# Minibinder substitutions against Q9VHN3

The target is the protein with UniProt accession Q9VHN3.

Target sequence: MDPDDDLVLENEAEEIERLQLPEELKKPIDPEEEDERVARIEFNCSGCEMHEMVHYFGRKPPFALGVIYPEDNYVMRDPFQPPPPRWQSKPEYYIAMGTKCSICSKTVCKDPGCSFYYTASFCLPCGKEELKNWPPEAQARIRKQMSVSQGRQT

Starting binder: DMPSETVIVIIVGDDPEELEEALEEIVEEAERLGYSSIMLYEDGRIIVLVRNLDEEDAERIAELAEELAEELGVEVTVVIVEGLSENEAFRLAHELLEELEEE

Structure prediction before any mutation:
């Protein structure tokens, strides 16, 4: 909990000055809001055995206010961090699990043994074909990443 | 483990136009180098997070950020950390934001 400094001006109102406890935001979560907290989107990495249920697919997860991804991501609420009290209007912590390959649209996690990013996300098979078209220094960087991550586990 | 650098650039300033220019220059350089960048905006402060850089490119982003601070009059804090996952990088960025709030 921070002082009522600059963060208060952007993301939440001062509780002392304008909020009173019996507001609608203080009520128990109604069923529709509780349903939105259920992870219903299946994420299966095509490059490994990772399987999770996540909460969101897109660029701007609503529970991670202020975050904008360059491409669609599978995003879940962080199970290791408790959510803030609803009356604080603060964003939750979250985990971006992975994305879709920009060539084949297969789902891949962010492990360097399953995908990598160069201007867009690629699964390893598609990325290896695209790699031939990139500047030499980019090719060297990506090949180094792939060789180090050859220990992709089952 | 593979050497993967995470660069966290925190941009603070009073002029929204200078903040936006600094942000755009950093994001454009990261994209030119082929890296994904993520922006966090909180209360007039901007964080640009770039992950999986090699050391040379991480230093290039840091140098650009410092040049922009001088040219545009924005305050820039750059942190380069090795080996962070995306989750760890976001947590560190939030911690850095909290530490910068003391003023």

All structures and binding effects described here are computed, and none has been measured.

## The strand 2 and helix 3 face

Round 1 makes Y41→N + N87→K, and the binder is predicted to hold the target more loosely than the starting design, which remains the baseline. Binder Y41, on strand 2, only grazes target G66, while binder N87, on helix 3, brushes target D78, Y94 and I95. The variant has no reliable placement on the target, and neither substitution can be blamed alone.

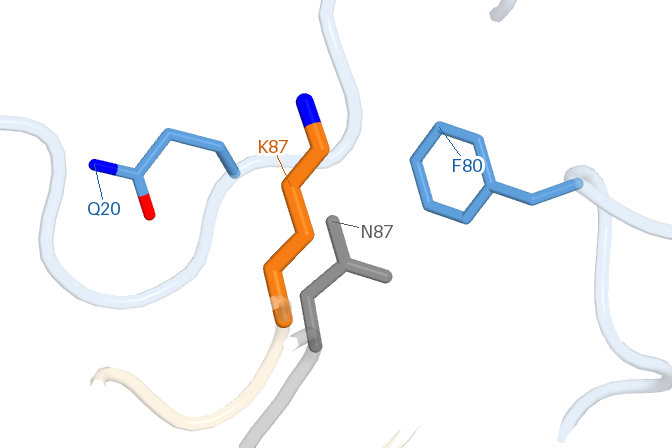
N87→K near target Q20 and F80, with the old binder overlaid on the new pose, the old side chain gray, the new one orange and target residues blue. Throughout, dashed lines are the polar contacts of just the one model drawn; some don't hold up in repeat predictions, and the text doesn't count them.

In round 2, the predicted effect of D43→E + N87→W is a reduction in binding. Binder D43 lies in a loop with no lasting target contact, and tryptophan adds a bulky ring at position 87. The modelled complex is too uncertain to show which matters, and the baseline stays.

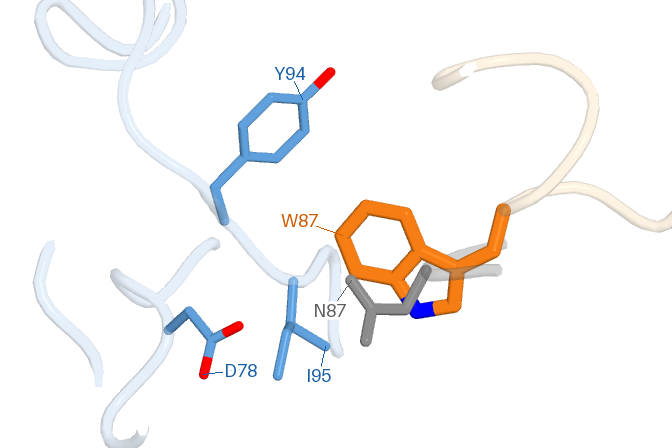
N87→W with target D78, Y94 and I95.

For round 3, the model suggests that M39→I + N87→Q leaves affinity far higher than before. Binder M39 rests against target I68, whereas I39 forms a backbone-to-backbone hydrogen bond with it. Isoleucine branches at its β-carbon and favors an extended strand, which may help this pairing. Binder Q87, one methylene longer than asparagine, lies against target Y94 and hydrogen-bonds to its backbone.

Binder E86 also gains a hydrogen bond to target Y94. The gain comes despite the loss of salt bridges from binder E86 and R91 to target K110 and D78, respectively, and of binder F90's contact with target Y94. Their separate effects are unknown, and both substitutions enter the baseline.

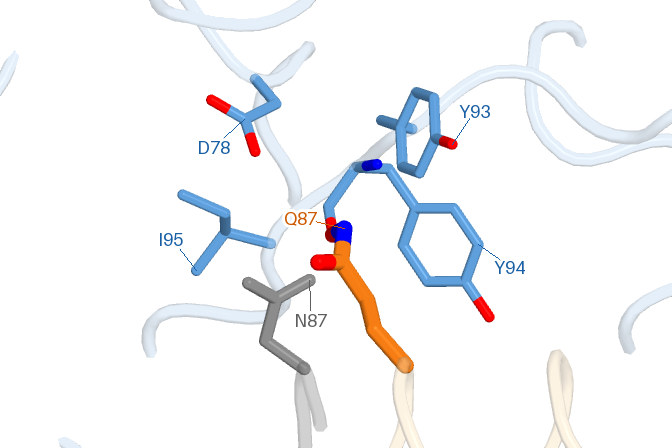
N87→Q with target D78, Y93, Y94 and I95.

When I39→L is modelled in round 4, the complex is probably destabilized, so I39 stays. Leucine keeps the backbone bond to target I68, but the binder shifts. Its E86 loses the hydrogen bond to target Y94, while its D1 and P3 pick up contacts among target R141, K144 and Q145. The two side chains are similar in size and hydrophobicity, so shape is the likelier cause.

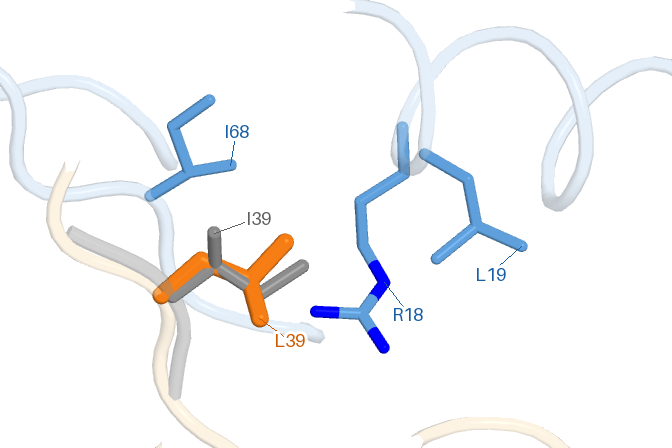
I39→L with target R18, L19 and I68, the old binder overlaid on the new pose.

Round 5 makes H94→F on binder helix 3, and predicted binding is far looser. Histidine touches target P91, and phenylalanine touches both target K90 and P91. The binder's N-terminus also gains contacts with target K144 and R141. These added contacts do not explain the drop. The baseline keeps H94.

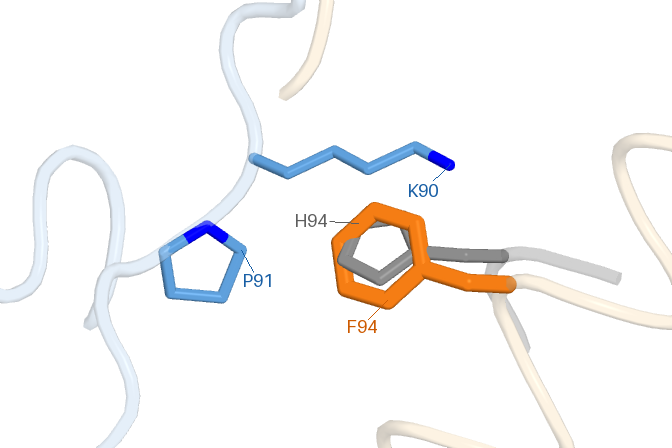
Binder H94→F with target K90 and P91.

## The N-terminus and helix 1

In round 6, the computed effect of M2→W on binding is an improvement, and W2 joins the baseline. In the binder's N-terminal loop, methionine lies against target K144 and V148, whereas tryptophan settles on Q145 of the same target helix. Its broad, flat ring may cover that surface better than a flexible chain does.

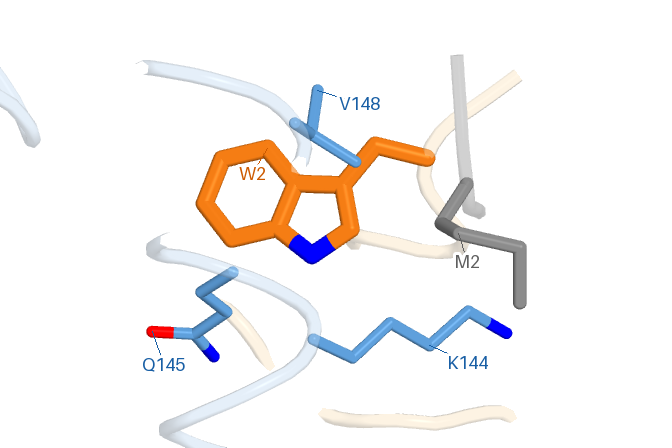
M2→W with target K144, Q145 and V148.

For round 7, the model suggests that L33→T leaves affinity far lower, and the baseline keeps L33. This helix 1 residue hydrogen-bonds to target R141 through its backbone, and the variant cannot be placed with confidence. Threonine has the same backbone atoms but is smaller and less suited to helices, so it may disturb the local fold that presents them.

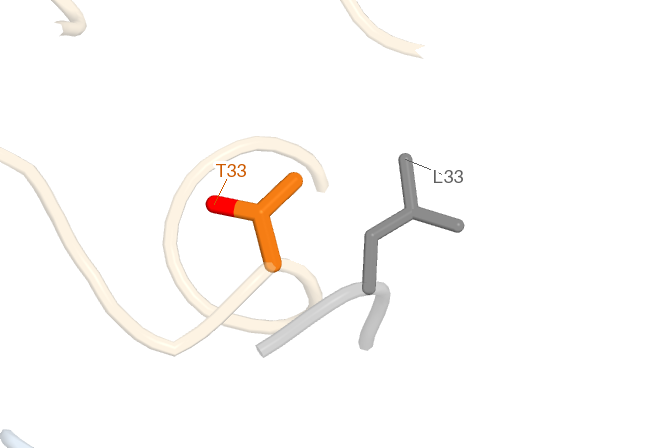
L33→T, with the old binder overlaid on the new pose and no target residue near enough to draw.

## Around target I68, Y69 and P70

When E86→T is modelled in round 8, the complex is strongly destabilized, so E86 stays. From binder helix 3, glutamate both hydrogen-bonds to and lies against target Y69 and Y94. The variant yields no dependable binding geometry. Threonine is probably too short to span these tyrosines, and it lacks the carboxylate that makes glutamate a good hydrogen-bond acceptor.

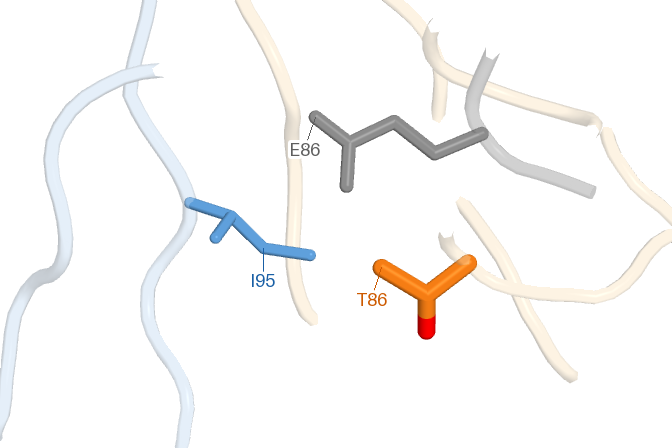
E86→T with target I95, the old binder overlaid on the new pose.

Round 9 makes I39→S, and the binder is expected to bind far more loosely than the baseline, which is kept. Serine could in principle make the same backbone bond to target I68, yet no convincing complex emerges. A small polar side chain may fail to hold strand 2 in the shape needed for pairing.

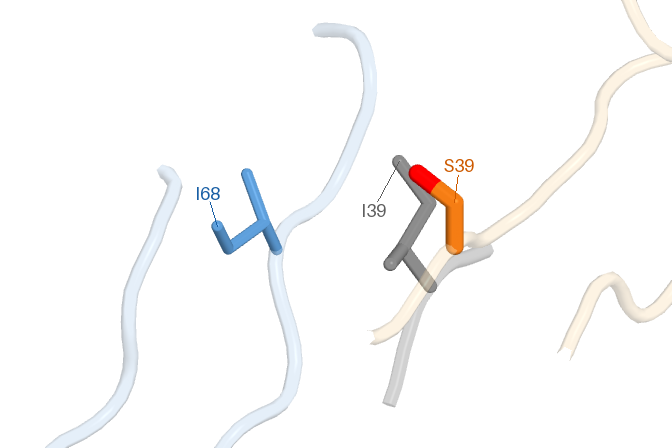
I39→S with target I68.

In round 10, the predicted effect of Y35→A + S36→E + Y41→K is an improvement. In the loop before strand 2, binder Y35 touches and hydrogen-bonds to target R141, whereas A35 only skims target Y117. Binder E36 keeps serine's contact with target Y117, reaches target P70 and forms a salt bridge with target K110. Binder K41 does what Y41 does in the baseline, pairing with the backbone of target G66 and leaning on target I68.

The binder also shifts, so that target R141 trades a salt bridge with binder D57 for a hydrogen bond to the backbone of binder N52. The new charge pair at E36 is a plausible source of the gain, but it is not tested alone. All three substitutions are carried forward.

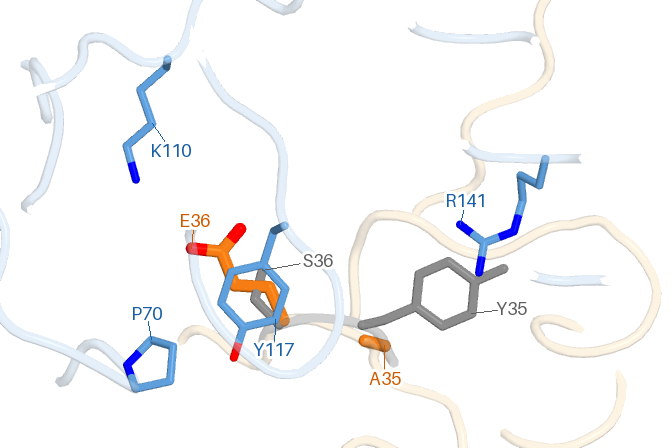
Y35→A + S36→E with target P70, K110, Y117 and R141.

For round 11, the model suggests that I39→V leaves affinity about where it was, so the baseline keeps I39. The backbone bond to target I68 persists. Binder D1 and D54 gain salt bridges to target K144 and R141, while binder W2 and N52 lose their contacts with target Q145 and R141. Valine shares isoleucine's β-branching, which methionine, leucine and serine lack, so a strand-favoring hydrophobic residue appears to suit this position.

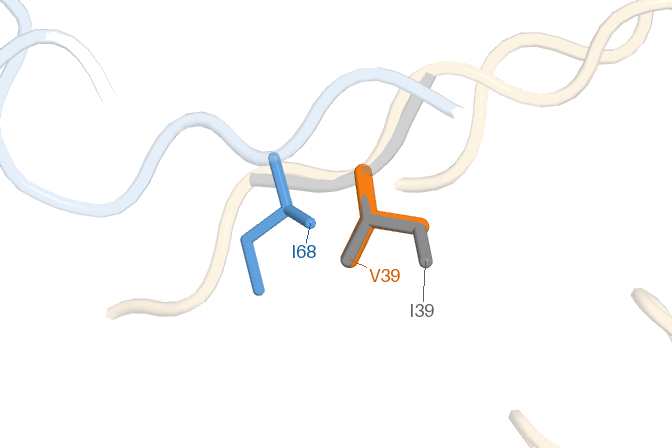
I39→V with target I68.

## The central contacts and the flank near target R141

When L33→W + E86→L is modelled in round 12, the complex is strongly destabilized, and neither substitution is kept. Binder L33 now only grazes target Y118 and R141, while W33 makes a backbone hydrogen bond to that arginine. Binder L86 touches target A96 and gives up glutamate's hold on target Y69 and Y94.

Binder Q87 also loses its bond to the target Y94 backbone, binder L40 leaves target G66, and the N-terminal contacts rearrange. Loss of the polar network around the tyrosines is a likely cause, in line with round 8, though W33 may contribute.

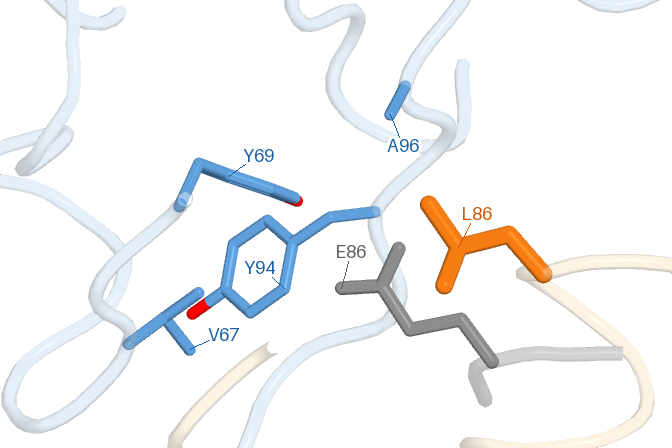
E86→L with target V67, Y69, Y94 and A96.

Round 13 makes K41→H + N52→W, and the variant is predicted to bind much like the baseline, which stays. Binder H41 keeps the backbone pairing with target G66 but loses the contact with target I68. On binder strand 3, W52 rests on target Y117 in place of N52's backbone bond to target R141. Binder D54 gains a salt bridge with that arginine, while binder E36 comes close to the like charge of target E71. These gains and losses may roughly cancel.

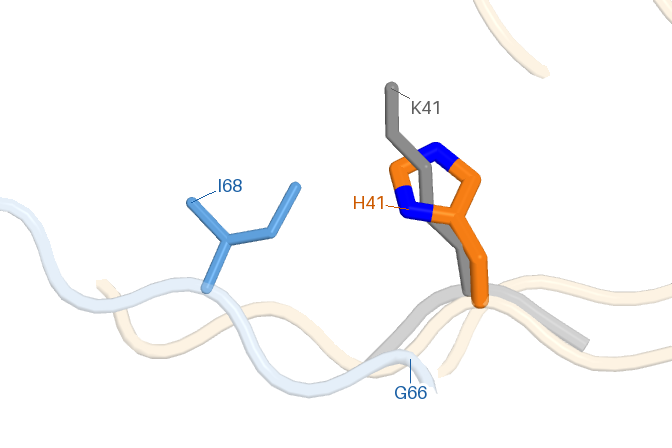
K41→H with target G66 and I68.

In round 14, the computed effect of G34→S + E36→S + K41→Y is a large reduction in binding, and the baseline is unchanged. The variant's position on the target is uncertain. Binder G34 normally pairs with the backbone of target T119, and serine may resist a loop conformation that glycine adopts easily. Binder S36 cannot form the salt bridge with target K110. Both S36 and Y41 occur in earlier baselines, which casts suspicion on G34→S, but those designs also have Y35, so the cause remains open.

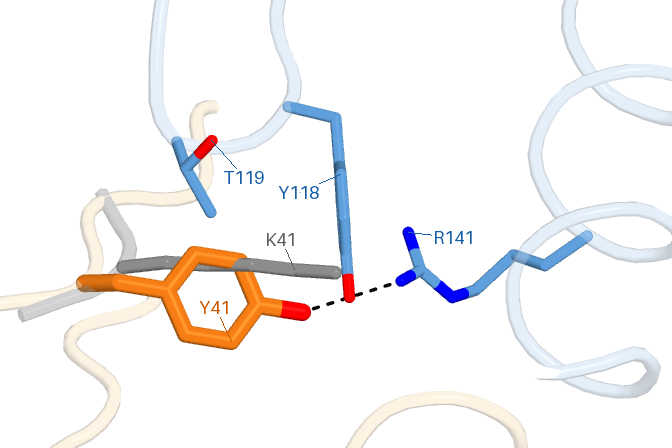
K41→Y with target Y118, T119 and R141, the old binder overlaid on the new pose.

## The whole interface

The best design overall is the round 10 baseline, carrying M2→W + Y35→A + S36→E + M39→I + Y41→K + N87→Q. It is predicted to bind far better than the starting design, and its interface is modelled with confidence.

Final binder: DWPSETVIVIIVGDDPEELEEALEEIVEEAERLGAESIILKEDGRIIVLVRNLDEEDAERIAELAEELAEELGVEVTVVIVEGLSEQEAFRLAHELLEELEEE

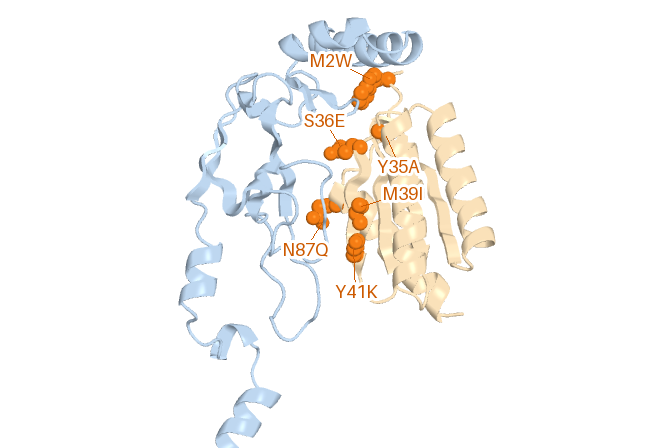
The final complex, with the target pale blue, the binder pale orange and side chains that differ from the start shown as orange spheres.

The predictions favor a binder whose strand 2 pairs with the target backbone, through position 39 to target I68 and position 41 to target G66. Binder I38 and L40 add hydrophobic packing along the same target loop. Position 39 does best with isoleucine or valine, while position 41 keeps its pairing with tyrosine, lysine or histidine.

On helix 3, the models favor long polar side chains, with E86 bridging target Y69 and Y94, and Q87 reaching the backbone of target Y94. At the edges, they favor tryptophan at position 2 against the target helix, glycine at 34 beside target T119, and glutamate at 36 near target K110. The support for G34, E36 and Q87 comes only from combined substitutions.

The predictions argue against serine and probably leucine at binder position 39, a short or nonpolar residue at 86, threonine at 33 and phenylalanine at 94. Extra contacts at the edges do not by themselves improve predicted binding, so they are a poor trade for the strand pairing or the hydrogen bonds to the target's tyrosines.